Reshaping an antibody against a phosphopantetheine-binding protein

The surface this antibody covers is a short helical stretch of a phosphopantetheine-binding protein from Amycolatopsis, together with neighboring loop residues and the protein's N-terminus. The binder is an Fv, a pair of heavy and light variable domains.

The target: MPDHELLVATQLAETLAERGISAGTAEEIVRNYEWCHRDFALLGLGSLDWLAIAVKVEAAAGVELPEYALLEPEHRCVSGWAAALTPAVPTAFANSETRRSE

The starting antibody: VH: EVKLVESGGGLVKPGGSLKLSCAASGFTFSKFSLSWVRQSPEKRLEWVAEVNSGGTRTYYPDTVTGRFTISRDNAKNILYLEMSSLRSEDTAMYYCTRYGGEDPGLNAIAYWGQGTLVTVSA VL: DILLTQSPASLSASVGETVTITCRASENIYTSLAWYQQKQGKSPQLLVYNANNLAEGVPSRFSGSGSDTQFSLKINTLQPEDFGTYYCQHSYTTPYTFGGGTKLEIK

Co-folded model of the target and the binder:
């Protein structure tokens, strides 16, 4: 499976750098739990910024983000979008929820 | 008090296998990336495996890719390293390490275990 | 792979002196560099992260500086407990390589 956290973090890091906001690289971001769960609004981004990121992320992943991921603060973060981009795996196929652990 | 305690090292012949464990306590295990770093007899340090906080992504350098497998059990707070097709150049002290701290933006290994010795010799 | 070149490989100095150890990266790593101290017989311990931030509990006589490809660790007023080996490591991209180390011996 694609590393959706790294995908989101890559687009986030590029946008933060364009805005002059220091956050480190995408790899530094994904290695830090607090960064991955921080609401994009609390990182100094406006709604136009994360909506632009969403367009890029959806294009790269081939999956549309659900409305709750764009609107709800607790889902509007690197880990929240990464989870929303991962297709559900039926229990019969995975024995597991998942891509996450079995 | 953060505590990382490695075990499972020993003497093994070339081509053999070994599984290392690291028992962790004193922090919320599931909130941190964990790694193995080894130190050769010549005192060179090498990062050799890392797993993200959820256990869904693993990372390796080319020197060990295909031979080493890192995994974690977040219910038991244990980090593992399975090593196979061992070579003499894998002889090293193997350290369990935790990336990051409670403060945001700490981009480094914050804690190291005491190490467990792996010796690969004919 | 990003190569980190430390210099000097070894260094002798007296208690009370000030020393500087350098780490050069083969590519721009911005401020994604850490310094570790390893005393003989012990595990490494974090001294500096993000190029210039002191880790908790590290004495203020240690300081890190630099960015991009050139980094330094400075130790003011050396103490007997400062001897050991110092390593840099980057966090910029996998693999997260270490420098070769600088062994500091107290005269």

Nothing here is measured in a lab: both the structures and the effect of each change are computer predictions. Residues are numbered sequentially along each chain, not by an antibody convention. Each mutant is built on the best design so far, the template, and compared with it.

At the start, heavy E50 forms a salt bridge with target R31, while heavy Y99 and light Y96 lie against that arginine. The light chain hydrogen-bonds to target E27 and E28, and heavy R57 pairs with target D3.

In silico, heavy E50I with light S91K should lower affinity for the target. Isoleucine cannot keep the salt bridge to target R31, and lysine replaces a small serine that hydrogen-bonds to target E28. The mutant has no reliable pose, but lost charge pairing and crowding are both plausible causes.

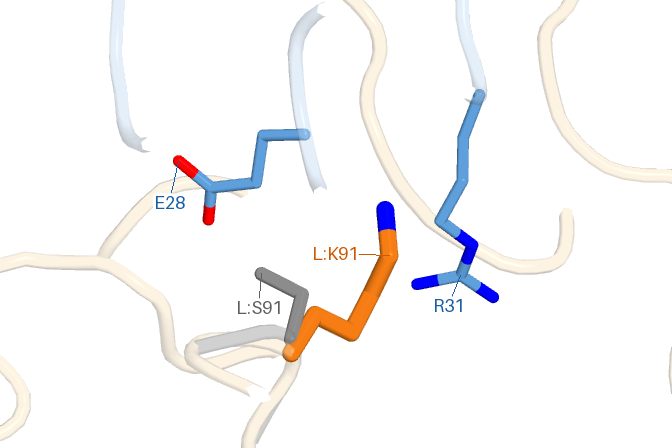
Light S91K overlaid on the template's pose near target E28 and R31, with the old side chain gray, the new one orange and target residues blue. Each close-up shows one of several predicted models, with close polar atoms joined by dashes; some don't hold up in repeat predictions, and the text doesn't count them.

With heavy K31F and L106N, predicted affinity falls. Heavy K31 rests against target Y33, while heavy L106 only grazes target N32. A phenylalanine might seem a natural neighbor for tyrosine, but no dependable structure emerges to show the rings meeting.

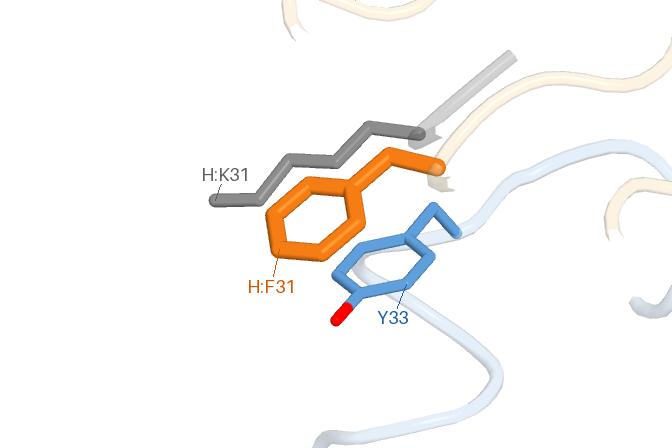
Heavy K31F beside target Y33, overlaid on the template's pose.

If the binder takes on heavy T56S and Y99R plus light S91P and T93S, its complex is expected to form less readily. Arginine at heavy 99 would put a positive charge beside target R31, and proline at light 91 removes the serine that bonds to target E28. Either could hurt, though neither is tested alone.

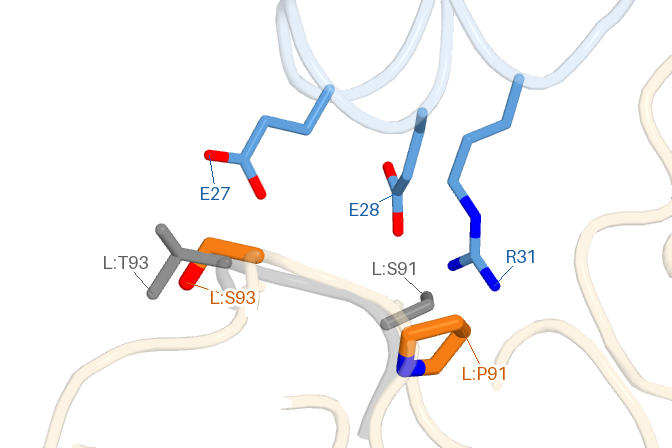
Light S91P and T93S on the template's pose, with target E27, E28 and R31.

What heavy T56Y, Y59R and Y99E produce together with light Y92P is weaker predicted binding. Two contacting rings disappear: heavy Y99 from target R31, and light Y92 from target T25. Glutamate could in principle attract the arginine, but any such benefit fails to rescue this combination.

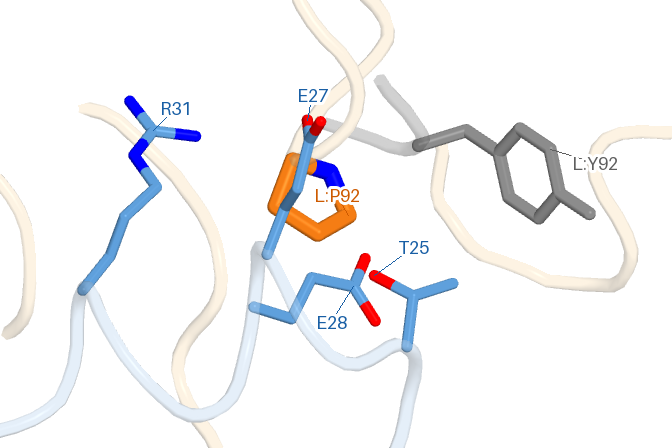
Light Y92P on the template's pose, near target T25, E27, E28 and R31.

Combining heavy S33G, G54D and L106P with light Y92F weakens modelled binding. Phenylalanine keeps the ring that meets target T25, and the heavy positions touch the target lightly at most, so the contacts explain little. The new glycine and proline may disturb their loops.

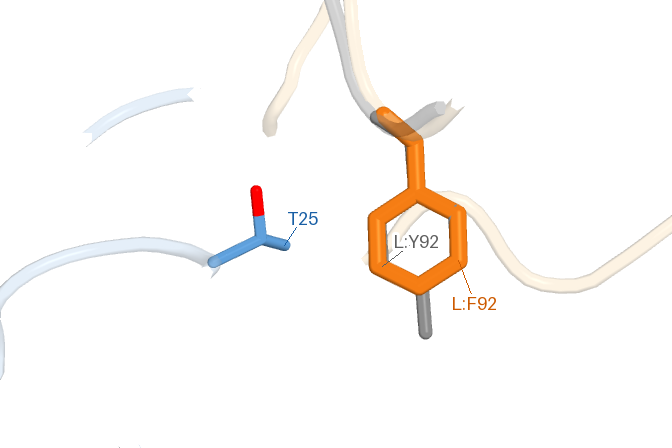
Light Y92F beside target T25, overlaid on the template's pose.

Against the template, still the starting antibody, the heavy G54D and Y99F mutant wins on predicted affinity. Heavy 54 makes no lasting contact before or after, and heavy F99 lies against target R31 as the tyrosine did. The hydroxyl thus seems dispensable, although the contacts do not reveal the source of the gain. Both changes enter the template.

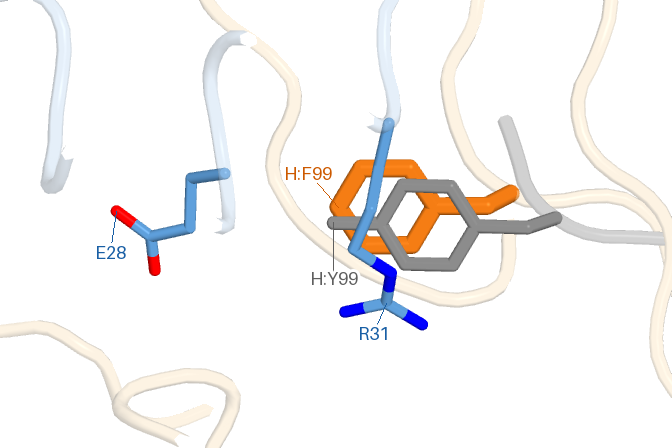
Heavy Y99F with target E28 and R31.

In silico, heavy R57Y, L106G and N107S with light S32P should lower affinity sharply. Heavy R57 pairs with target D3 and bonds to the backbone of target P2, and tyrosine lacks its charge. Heavy N107 and light S32 both contact target E28, so two parts of the interface are probably disturbed at once.

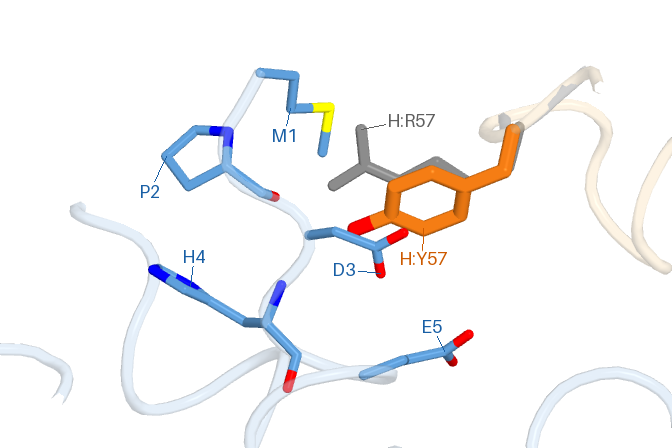
Heavy R57Y on the template's pose, beside target M1 through E5.

With heavy S33F and light Y96N, computed affinity rises. Heavy 33 gives up a hydrogen bond to the backbone of target R31, but its new ring covers both V30 and R31 on the target. Light 96 stops bonding to target E27 and leaning on R31, and hydrogen-bonds to R31 instead. The arginine loses a ring from one chain and gains one from the other, so the changes may complement each other. Both are kept.

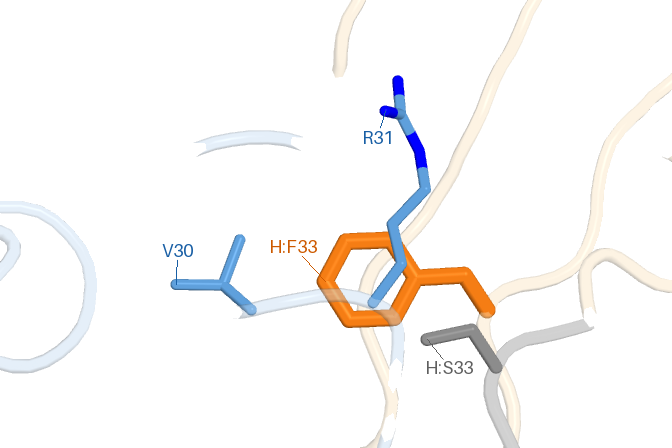
Heavy S33F with target V30 and R31.

If the binder undergoes heavy P104Q and L106I, the complex is predicted to form far less readily. In this template, heavy P104 nestles against target E34 and W35, and its backbone bonds to target N32 and W35. Heavy L106 has no stable contact. The changes may unsettle a loop shape that supports the proline's interactions.

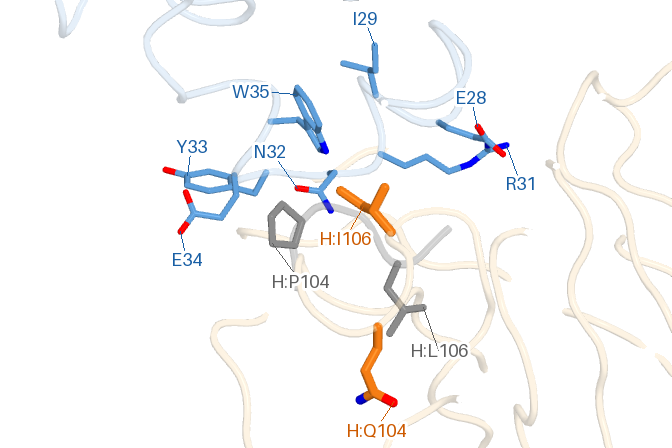
Heavy P104Q and L106I on the template's pose, along target E28 through W35.

What heavy F33S, F99Y and G100D yield with light N96Y is much weaker computed binding. Three of these restore starting residues around target R31, undoing the newer arrangement there. The fourth replaces a glycine that has no steady contact, but may matter for the loop's shape.

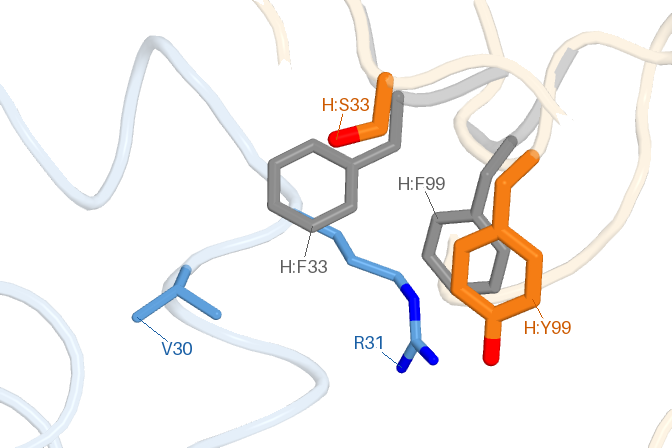
Heavy F33S and F99Y on the template's pose, with target V30 and R31.

Heavy K31Y with light S91K greatly weakens predicted binding. The residues replaced contact target Y33 and E28, respectively. An aromatic at heavy 31 and a lysine at light 91 have each appeared in an earlier losing mutant, which casts suspicion on both without isolating either.

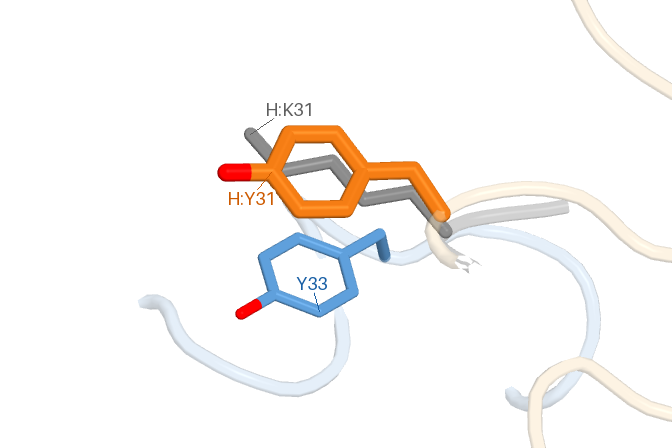
Heavy K31Y beside target Y33, overlaid on the template's pose.

Against the template, the heavy F33Y, P104Y, G105T and N107H mutant loses heavily on predicted affinity. The antibody shifts on the target. Heavy 33 keeps target R31 but loses V30, heavy 104 moves from target N32, E34 and W35 to E5, and heavy 107 trades target E28 for Y33. Hydrogen bonds from heavy R57 to target M1 and from light T93 to target E27 also vanish. Added bulk in the third heavy loop may force the move.

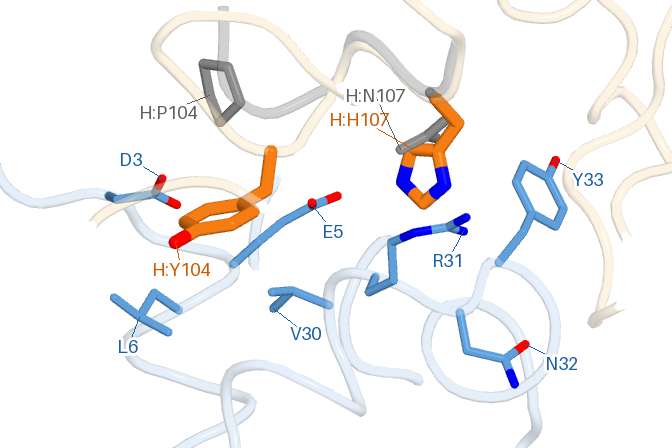
Heavy P104Y and N107H, with the template overlaid on the mutant's pose, near target residues including E5, R31 and Y33.

In silico, heavy K31L, R57H and E102Y with light S91N should lower affinity substantially. Histidine is shorter than arginine and mostly neutral, so it is unlikely to preserve the bonds to the backbone of target M1 and P2 or the salt bridge to D3. The partners of target Y33 and E28 change too, leaving the cause uncertain.

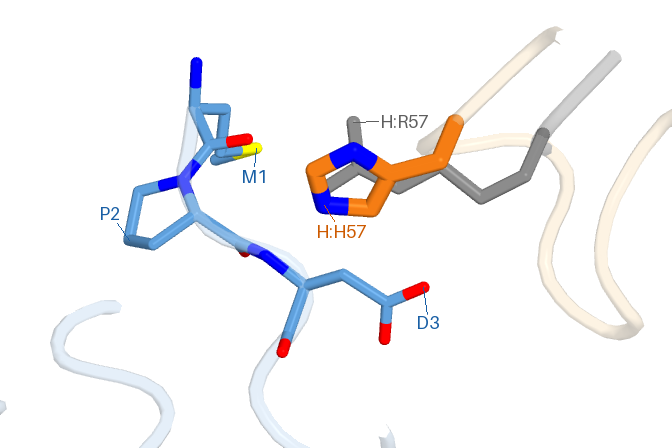
Heavy R57H with target M1, P2 and D3.

With light Y30G and T93S, modelled affinity rises. Light 30 has no persistent contact in either form, and light S93 merely brushes target E27, where threonine made a hydrogen bond. These contacts do not account for the improvement. Both changes join the template.

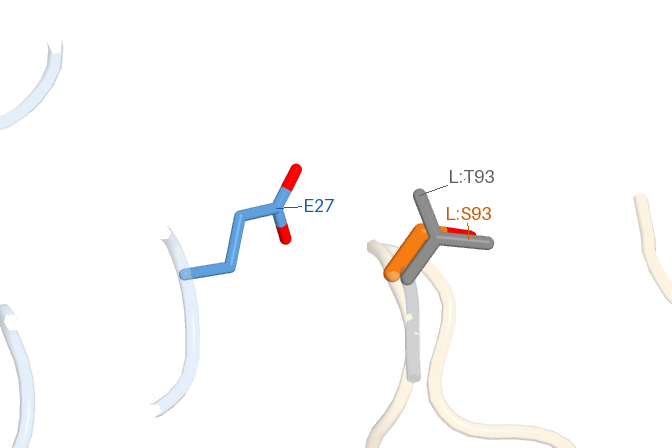
Light T93S beside target E27.

If the binder takes on heavy L34M, P104Q and L106I plus light T94H, the complex is expected to form more readily. Histidine keeps both the backbone and side-chain hydrogen bonds to target E27, lies against that glutamate, and adds a bond to target R31. It is the likeliest contributor, since none of the new heavy residues holds a contact. Heavy R57 loses its salt bridge to target D3, yet the mutant becomes the template.

Heavy P104Q and L106I are the same pair that fared so badly on their own. By this point, however, the proline only skims the target, so there may be less to lose. The cost of a change can depend on what surrounds it.

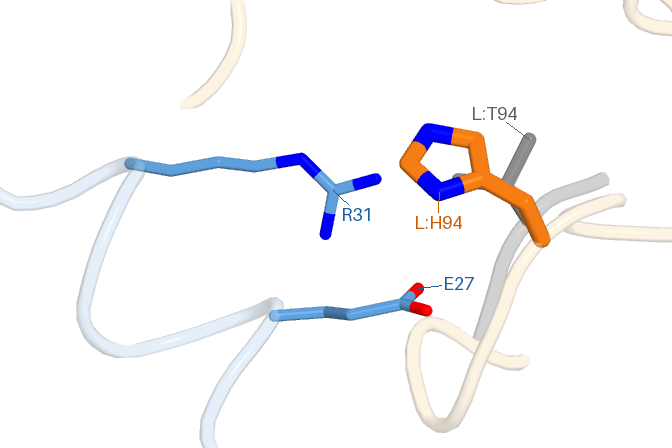
Light T94H with target E27 and R31.

What heavy R57N and Y59K produce with light S93Y and H94E is far weaker predicted binding. Glutamate at light 94 replaces the histidine linking target E27 and R31, and may repel E27. Asparagine at heavy 57 probably falls short of the target's N-terminal backbone. The other two positions make only glancing contact in the template.

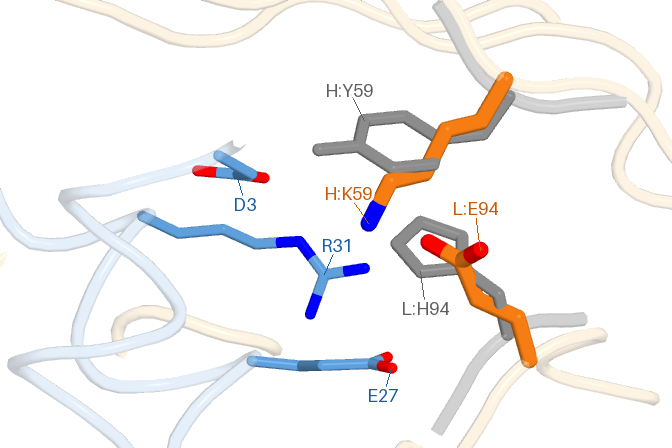
Light H94E and heavy Y59K on the template's pose, with target D3, E27 and R31.

Heavy E50D with light H94D severely weakens computed binding. Aspartate keeps the charge at heavy 50 but may be too short to pair well with target R31. Light 94 again places an acid beside target E27. Without a trustworthy pose, both explanations remain inferences.

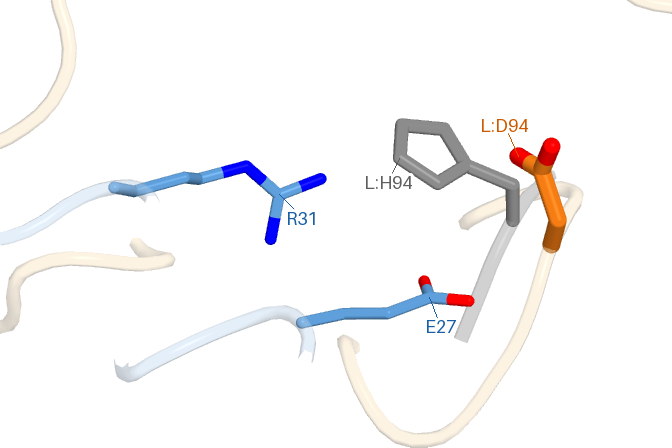
Light H94D on the template's pose, with target E27 and R31.

Against the template, the heavy F33Y and F99R mutant loses on predicted affinity by a wide margin. Both phenylalanines lie against target R31. Arginine at heavy 99 again brings like charges together, and tyrosine at heavy 33 adds a hydroxyl that may fit poorly near the nonpolar target V30.

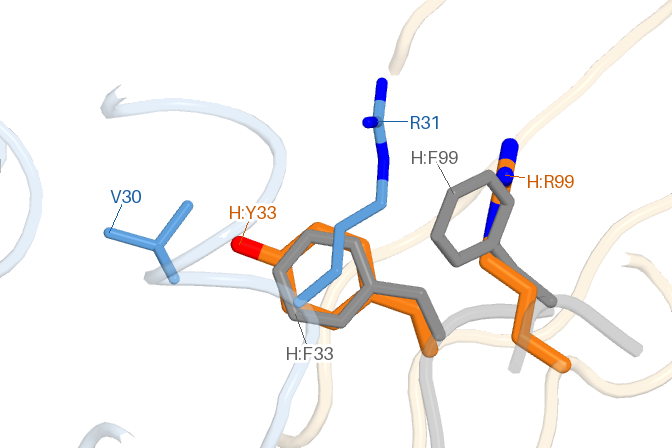
Heavy F33Y and F99R with target V30 and R31.

The best design overall is the template that introduced light H94. It carries heavy S33F, L34M, G54D, Y99F, P104Q and L106I, along with light Y30G, T93S, T94H and Y96N. Its predicted binding is far better than that of the starting antibody, though confidence in the modelled interface is only moderate.

Its sequence: VH: EVKLVESGGGLVKPGGSLKLSCAASGFTFSKFFMSWVRQSPEKRLEWVAEVNSDGTRTYYPDTVTGRFTISRDNAKNILYLEMSSLRSEDTAMYYCTRFGGEDQGINAIAYWGQGTLVTVSA VL: DILLTQSPASLSASVGETVTITCRASENIGTSLAWYQQKQGKSPQLLVYNANNLAEGVPSRFSGSGSDTQFSLKINTLQPEDFGTYYCQHSYSHPNTFGGGTKLEIK

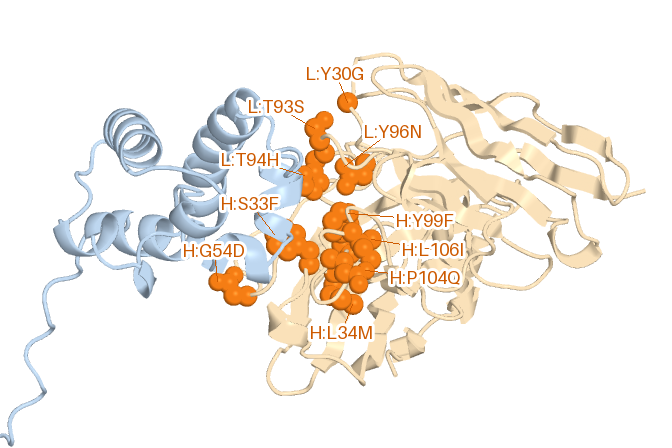
The whole final complex, with the target pale blue, the binder pale orange and side chains that differ from the start as orange spheres.

The predictions favor a binder that surrounds target R31 with complementary chemistry: glutamate at heavy 50 for the salt bridge, phenylalanines at heavy 33 and 99 for packing, and asparagine at light 96 for a hydrogen bond. Histidine at light 94 links that arginine to target E27. Around target E28, they favor small, neutral polar residues, namely light S32, light S91 and heavy N107. At the edges, heavy R57 reaches the target's N-terminal backbone, heavy K31 rests on target Y33 and pairs with E34, and light Y92 covers target T25.

They disfavor mutants with an acid at light 94, a charged residue at heavy 99, a larger residue or proline at light 91, or replacements for heavy K31, E50 and R57. Because every mutant combines changes, these are patterns and not proofs about single residues. They suggest that where the target's acidic and basic side chains sit this close together, a new charge that suits one may repel its neighbor, and uncharged rings and hydrogen-bonding groups are the better prospects.